Researcher: The target is a DUF4136 domain-containing protein from Cytophagales.

Target sequence: MQKRSLLCSLIGCLSTLSAYSQTCLLSYQTRLDELLPKAILEKHYTANLSTAQLRYRKSASNYAKYDTYEYVWPSGRTMPQKIGKQTLDIPDNNRIGIGWINEINPKYHPDPLNYFKNFYRTATDAEKKKAAELIDKKLAEKGGTPIDKAAGKAVSGIVVNHAGYEPIAGIGDAATWDFTSNQLIVLKGRVTFQVISRIGTDVKANQALAKKLAAEVLAKCPKS

Starting minibinder: MKVRIREVEDDSDDDNKLVAGVAITFTGDDKIEIYIKLVLNRDDDGIKAELYIPVVRNGKIVRAIVIDLGEDLDEDEADRIVRLFSALLSYA

The predicted pose of the binder on its target:
Amino acid sequence: MQKRSLLCSLIGCLSTLSAYSQTCLLSYQTRLDELLPKAILEKHYTANLSTAQLRYRKSASNYAKYDTYEYVWPSGRTMPQKIGKQTLDIPDNNRIGIGWINEINPKYHPDPLNYFKNFYRTATDAEKKKAAELIDKKLAEKGGTPIDKAAGKAVSGIVVNHAGYEPIAGIGDAATWDFTSNQLIVLKGRVTFQVISRIGTDVKANQALAKKLAAEVLAKCPKS
Amino acid sequence: MKVRIREVEDDSDDDNKLVAGVAITFTGDDKIEIYIKLVLNRDDDGIKAELYIPVVRNGKIVRAIVIDLGEDLDEDEADRIVRLFSALLSYA
């Protein structure tokens, strides 16, 4: 066996081990129900889930990275939302789930940790205001009715009310909390996934639960 | 006046198209539905993203607003748009 052949074998083994770790998490992109079965959830959350609706949102195959698998149930809370001059009381359902398994593209992003930190940054108030003003301007140029303007205001309100991110230690290679959607976004290697935990209004409790569930997900794909 | 919110179904059979959003129904003397749909279309040049907001009165579209969010977007730019608007689904 020539030296060149032995080196190729060694390099091939290391590449295979790395590809296996990334492939394992990514293989769950279309099998989210296997990552967070009810039994796993019940290890970490003891409230009654008998009324929970299971929602497996599957997108077209080229958009499967946006799929989600969630348990949703009534909380008795509402969220006031302003649409034009009206304030609507929208149900604030409880929600636990997983989704958005994605790979940071190695061709364009050789440093996944740096990409993760830059992608999940909090927009400034000025950036949010400029984006909302652009939406409002586009609507004004179209000459919409009062209802059209109220709908447009609701959309621009989503942009303005995006609350940002908080880095979370102790899970994956990096993680951040999305305050707008109540989700923990976790990086492991080049793979990201998210865990939604929106149960009541205690942000710290939701973050702690999401970290426990993210650890269960990572345990499905341990290091070799 | 009664208000309900539901998730919009993606009834497209196009693998290159994403439709995600909500329908807000106001029921009073008239039934008014306002849809807020994020629509992505992928082709060889990239991703086109738009917000499609049809307003339906008593079962008929009376107006539709289209907001162009970008053309020839890469995957990262599309991800930012989808993440920004994904919170709509949490209300359904």
């Amino acid at each position: 066996m020539q030296k060149r052949s032995l080196l190729c074998s060694l390099i091939g083994c290391l590449s295979t081990l790395s590809a296996y770790s990334q492939t394992c998490l990514l293989s769950y992109q279309t099998r989210l129900d296997e990552l967070l079965p009810k039994a796993i959830l019940e290890k970490h959350y003891t409230a009654n889930l008998s009324t929970a609706q299971l929602r497996y949102r599957k997108s077209a195959s080229n958009y499967a990275k946006y799929d989600t698998y969630e348990y949703v149930w009534p909380s008795g809370r509402t969220m006031p939302q302003k649409i034009g001059k009206q304030t609507l009381d929208i149900p604030d359902n409880n929600r636990i789930g997983i989704g958005w398994i994605n790979e940071i593209n190695p061709k364009y992003h050789p440093d996944p940790l740096n990409y993760f930190k830059n992608f999940y940054r909090t927009a400034t108030d000025a950036e949010k205001k400029k984006a909302a003003e652009l939406i409002d301007k586009k609507l004004a140029e179209k000459g919409g009715t009062p209802i059209d303007k109220a709908a447009g205001k609701a959309v621009s309100g989503i942009v303005v009310n995006h609350a940002g991110y908080e880095p979370i230690a102790g899970i994956g290679d990096a993680a951040t909390w999305d305050f707008t959607s109540n989700q923990l976004i976790v990086l492991k290697g080049r793979v990201t996934f998210q865990v939604i935990s929106r149960i009541g209004t205690d942000v710290k409790a939701n973050q702690a639960l999401a970290k426990k569930l993210a650890a269960e997900v990572l345990a499905k794909c341990p290091k070799s | 006046m009664k208000v309900r919110i539901r998730e919009v179904e993606d009834d497209s059979d196009d693998d290159n198209k994403l439709v995600a959003g909500v329908a807000i129904t106001f029921t009073g003397d008239d039934k008014i539905e306002i849809y807020i749909k994020l629509v992505l279309n992928r082709d060889d040049d990239g991703i086109k993203a738009e917000l499609y907001i049809p307003v339906v009165r008593n079962g008929k579209i009376v107006r539709a607003i289209v907001i162009d969010l970008g053309e020839d977007l890469d995957e990262d730019e599309a991800d930012r748009i989808v993440r920004l608007f994904s919170a709509l689904l949490s209300y359904a």

Modeller: Every structure and every change in binding here is a computed prediction, unconfirmed by measurement.

Researcher: What does V66T/R83K/F85W do to affinity? On the binder, strand residue Val66 grazes target Lys142. In the helix, Phe85 rests on target Val155, while Arg83 lies against target Trp100, Tyr120 and Ile185 and bonds with Asp178 and Gln194.

Modeller: It leaves predicted affinity about the same, so the starting design remains our reference, the best so far. Lys83 keeps the Asp178 salt bridge and adds a hydrogen bond to target Gln183, but loses Tyr120 and Ile185. Trp85 also reaches target Ile158, and Thr66 stays peripheral. Gains and losses may cancel.

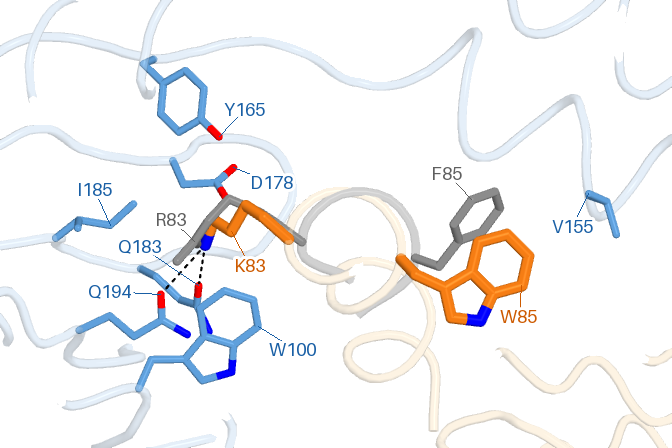
R83K and F85W near target Trp100, Val155, Asp178 and Gln194, with old side chains gray, new ones orange and target residues blue. These views use one predicted model apiece and draw its polar contacts as dashes; a bond that most other predictions lack is treated as absent in the text.

Researcher: Does L89A bring stronger binding? The binder's Leu89, near the helix end, leans on target Arg57.

Modeller: No, predicted binding roughly matches the reference, which stays. Ala89 gives up Arg57, and some contacts elsewhere lapse, but its backbone hydrogen-bonds to target Arg95, perhaps compensating.

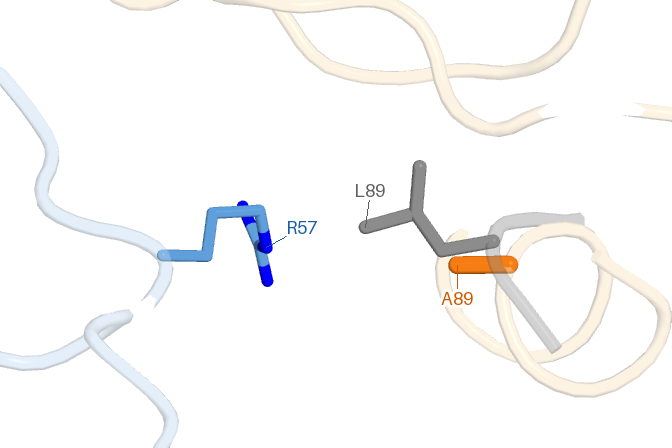
L89A beside target Arg57.

Researcher: Does V66Y favour or disfavour binding? The binder's Val66 only skims target Lys142.

Modeller: It is predicted to do neither, and isn't kept. Tyr66 hardly reaches Lys142 either, so the larger ring apparently finds nothing to grip.

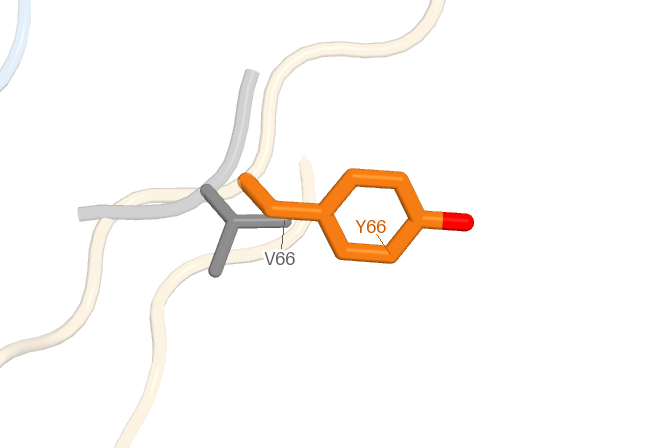
V66Y, with no target residue close enough to draw.

Researcher: How does N16H/V82A/L88I affect recognition? The binder's loop residue Asn16 hydrogen-bonds to target Asn62 and Tyr63. In the helix, Val82 sits against target Tyr66 and Trp100, and Leu88 against target Ile158.

Modeller: Predicted recognition suffers, so the reference stands. His16 loses those hydrogen bonds, and neighbouring binder Asp15 loses its own. Ala82 and Ile88 keep their partners. A loosened loop or a poorer helix fit could be responsible, but this mutant can't separate them.

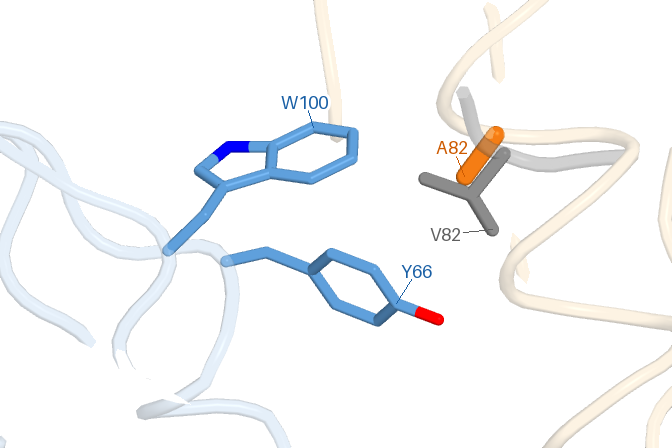
V82A beside target Tyr66 and Trp100.

Researcher: Does D15P/K17R/I34P leave binding unchanged? The binder's loop residue Asp15 hydrogen-bonds to target Ser61 and Asn62. Strand residue Lys17 brushes target Ala60 and Tyr63, and Ile34, in another loop, brushes target Ile147.

Modeller: No, predicted binding goes up, and this becomes the reference. Pro15 loses Ser61 but makes a backbone hydrogen bond with Asn62, Arg17 stays marginal, and Pro34 settles against target Ala151. Binder Met1 now pairs with the target strand at Thr87 and Asp89. Prolines restrict the backbone and may steady these loops, though no single edit can be credited.

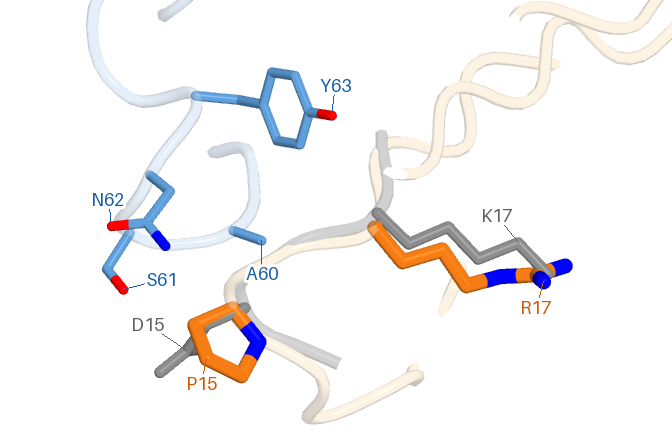
D15P and K17R beside target Ala60, Ser61, Asn62 and Tyr63.

Researcher: Any binding penalty from L89D? In this reference, binder Leu89 only grazes target Arg57 and Arg95.

Modeller: Yes, a large predicted penalty, so it's dropped. Asp89 forms a salt bridge with Arg57, but binder Met1 loses its strand pairing. Taking a carboxylate out of water is costly, and the bridge may not repay that. It might also compete with binder Glu7, which pairs with the same arginine.

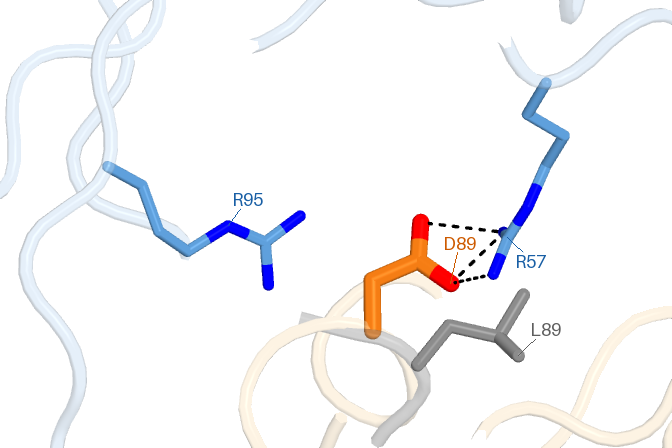
L89D beside target Arg57 and Arg95.

Researcher: What does L89E do to affinity? It replaces the same lightly touching leucine with a longer acid.

Modeller: It reduces predicted affinity, though less than aspartate does, and Leu89 stays. Glu89 also bridges to target Arg57, while binder Glu7 no longer lies against that arginine and Met1 loses part of its pairing. Extra reach may ease the fit without making the charge worthwhile.

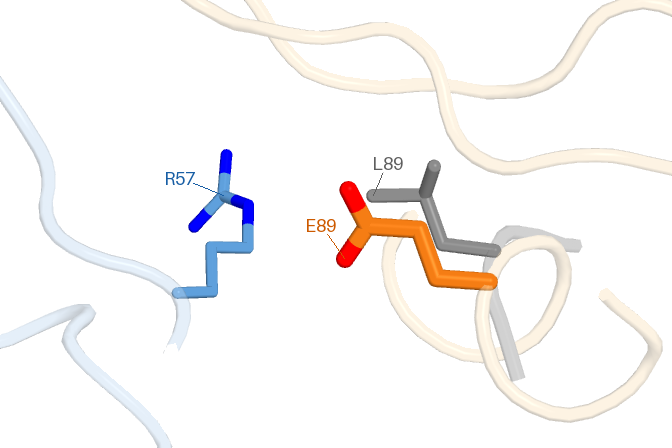
L89E beside target Arg57.

Researcher: Does L89A strengthen binding on the current reference, where Leu89 sits at the fringe of target Arg57 and Arg95?

Modeller: No, predicted binding weakens, so the reference holds. Ala89 has no lasting target contact, lacking the backbone bond it made in the starting design. The contacts don't fully explain the loss, but an edit tolerated in one background can evidently cost something in another.

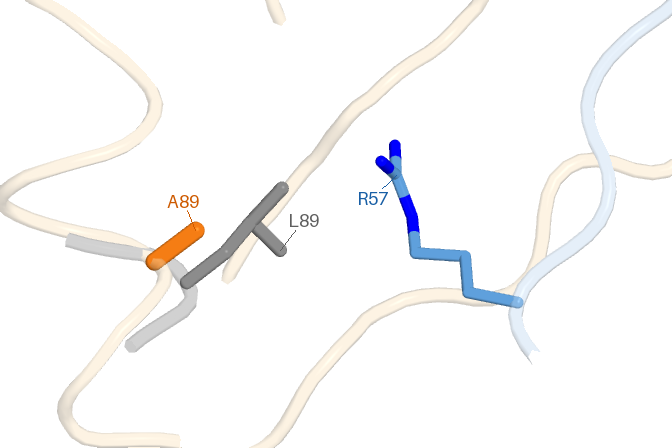
L89A near target Arg57.

Researcher: Does I36Q/L69Q/Y91D favour or disfavour binding? On the binder's strands, Ile36 meets target Ala151 and Val155, while Leu69 has no regular target partner. Tyr91, ending the helix, nestles among target Met79, Ile90, Asp92 and Arg198.

Modeller: It strongly disfavours predicted binding and is discarded. The mutant can't be placed reliably on the target, so its contacts are unknown. Polar groups replace hydrophobic ones, which could spoil the interface or the binder's fold, and Asp91 might repel target Asp92. Any of the edits could contribute.

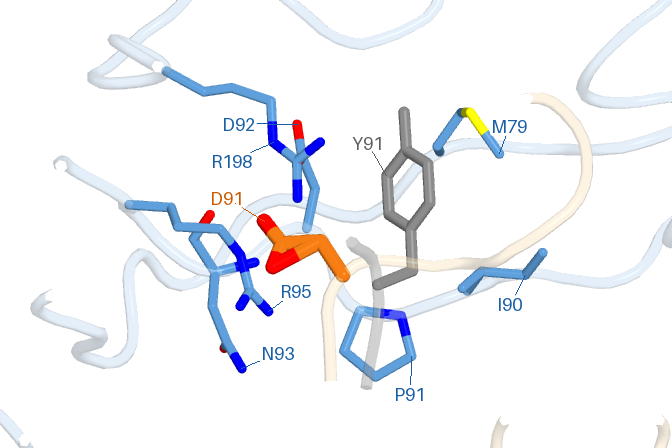
Y91D laid onto the earlier design's pose, near target Met79, Ile90, Asp92 and Arg198.

Researcher: How does R17F/V55L/L89D affect recognition? All these binder residues touch only lightly: Arg17 at target Ala60 and Tyr63, strand residue Val55 at target Asp148, and Leu89 at target Arg57 and Arg95.

Modeller: Predicted recognition suffers badly, and nothing is carried forward. Phe17 and Leu55 remain marginal. Asp89 bridges to Arg57 and makes a backbone hydrogen bond to Arg95, yet binder Met1 again comes unpaired. L89D alone has a similarly large cost, so it is probably enough to explain this.

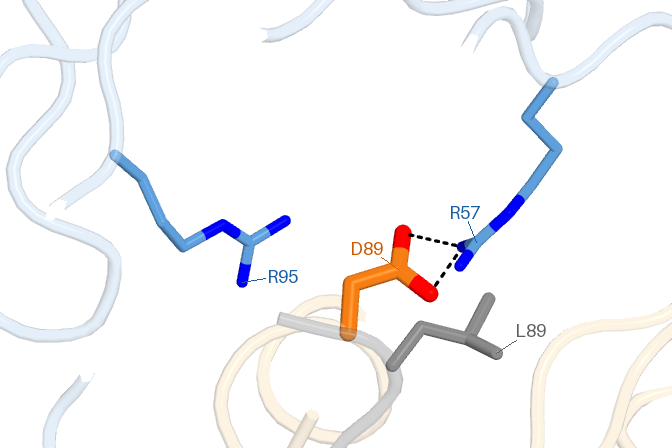
L89D next to target Arg57 and Arg95.

Researcher: Does V3A leave binding unchanged? Val3, in the binder's first strand, touches target Leu88 and Ile90 and pairs backbones with target Asp89.

Modeller: No, predicted binding goes up, making this the new reference. Ala3 lets go of Ile90 but keeps the other contacts. Binder Ile24 now reaches target Leu88 and Ala150, and binder Pro34 shifts from target Ala151 to Asp148. The smaller side chain may let the sheet settle more snugly.

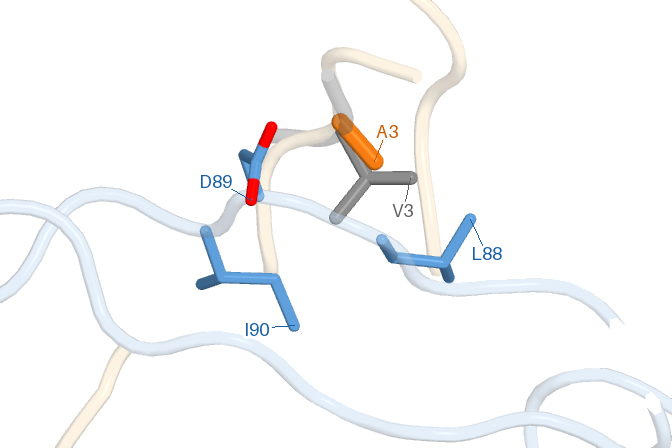
V3A beside target Leu88, Asp89 and Ile90.

Researcher: Any binding penalty from Y91F? The binder's Tyr91 now lies against target Met79, Asp92 and Arg198.

Modeller: None predicted, and no bonus either, so tyrosine stays. Phe91 keeps Met79 and Asp92 but loses Arg198, suggesting that the hydroxyl adds little.

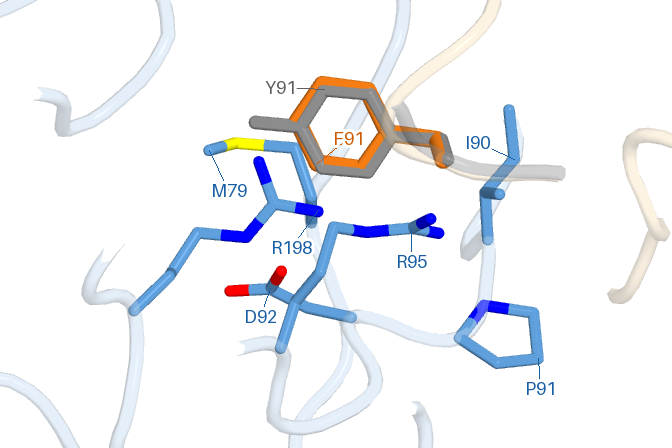
Y91F among target Met79, Ile90, Asp92 and Arg198.

Researcher: What does L84Q do to affinity? Leu84, on the binder's helix, rests against target His162.

Modeller: It reduces predicted affinity and isn't kept. Gln84 leaves His162 for target Ile158, touching it and hydrogen-bonding to its backbone, while binder Ile24 loses target Ala150 and Ala151. The new bond probably can't replace leucine's nonpolar fit.

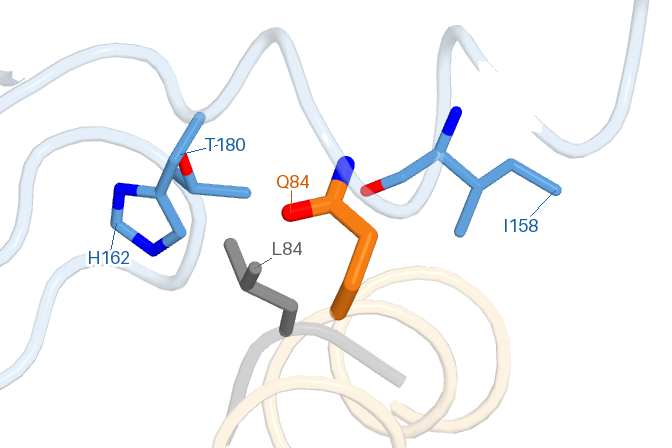
L84Q near target Ile158, His162 and Thr180.

Researcher: Does L88I bring stronger binding? The binder's Leu88 fits against Ala154, Val155 and Ile158 on a target helix.

Modeller: No, predicted binding weakens, so leucine remains. Ile88 loses Ala154, and binder Ile24 and Pro34 shed contacts too. Isoleucine is equally hydrophobic but branches closer to the backbone, which likely suits this helical site less well. That may also have contributed in N16H/V82A/L88I.

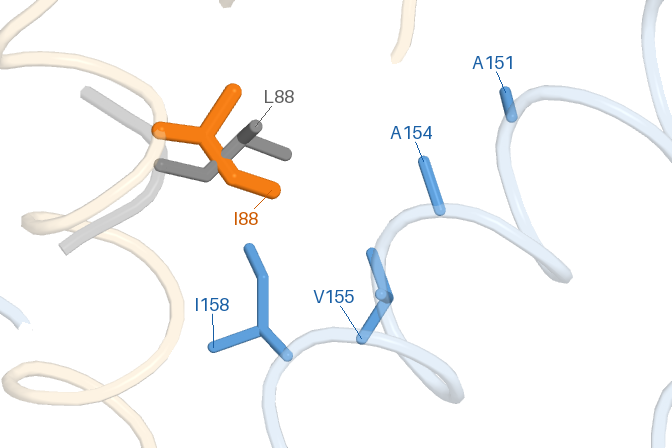
L88I beside target Ala151, Ala154, Val155 and Ile158.

Researcher: Does V66T alone favour or disfavour binding? Binder Val66 has no persistent target contact here.

Modeller: It does neither in the predictions, and the reference is unchanged. Thr66 also stays clear of the target, although the flanking binder residues Ile65 and Ile67 lose some contact. As with tyrosine, this position seems tolerant because it contributes so little directly.

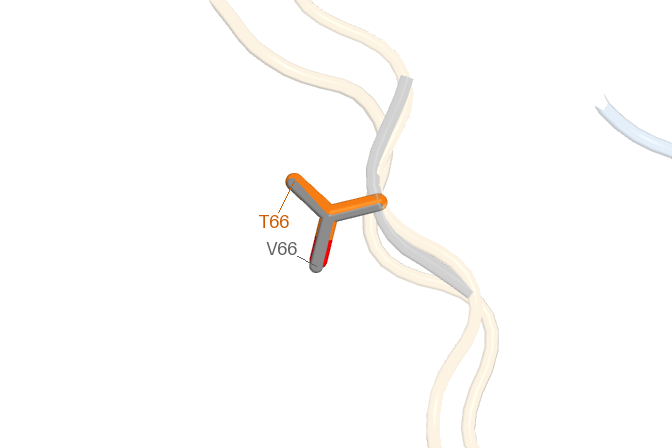
V66T, with no target residue within drawing range.

Researcher: How does E7I affect recognition? Glu7, in the binder's first strand, lies along target Arg57 and forms a salt bridge with it.

Modeller: Predicted recognition suffers greatly, so Glu7 stays. Ile7 still touches Arg57 but can't pair with its charge, and binder Ile24 and Pro34 lose contacts as well. The salt bridge probably anchors this edge of the sheet.

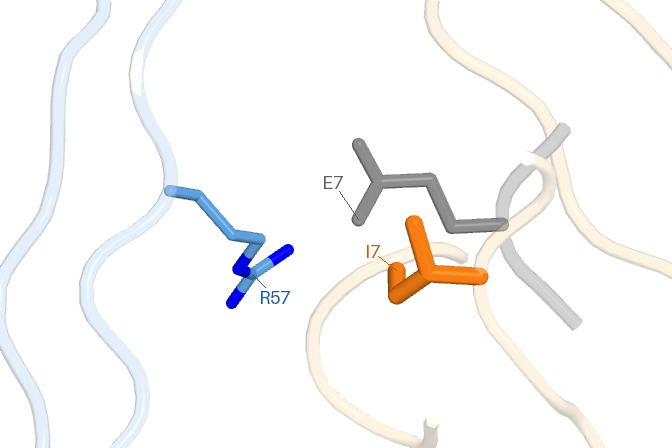
E7I beside target Arg57.

Researcher: Which design is best overall?

Modeller: The one carrying V3A/D15P/K17R/I34P. It is predicted to bind better than the start, with a confidently modelled interface.

Final sequence: MKARIREVEDDSDDPNRLVAGVAITFTGDDKIEPYIKLVLNRDDDGIKAELYIPVVRNGKIVRAIVIDLGEDLDEDEADRIVRLFSALLSYA

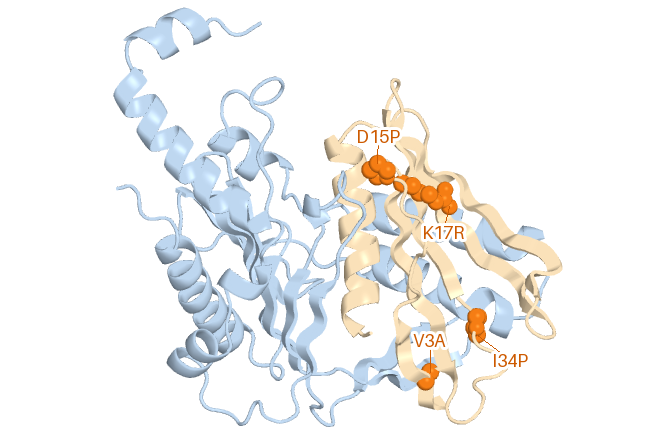
The whole final complex, with the target pale blue, the binder pale orange and side chains that differ from the start as orange spheres.

Researcher: What does this target want from a binder?

Modeller: The predictions favour an acid at binder position 7 facing target Arg57, and a small side chain at 3, where the first strand pairs with the target's backbone. Along the binder helix, they favour leucine at 84 against target His162, at 88 against target Ala154, Val155 and Ile158, and at 89. Either tyrosine or phenylalanine serves at 91, while 66 is tolerant. Prolines at 15 and 34 with Arg17 are supported only as a set.

The modelled interface also rests on binder Asn16 bonding to target Asn62 and Tyr63, Ile36 meeting target Ala151 and Val155, Glu75 and Asp79 pairing with target Lys65, and Arg83 pairing with target Asp178. None of those is tested alone.

The predictions argue against an acid at binder position 89, glutamine at 84, isoleucine at 7 or 88, and making 36, 69 and 91 all more polar together. A new salt bridge or hydrogen bond can come with weaker predicted binding, so weigh it against the packing and strand pairing lost elsewhere.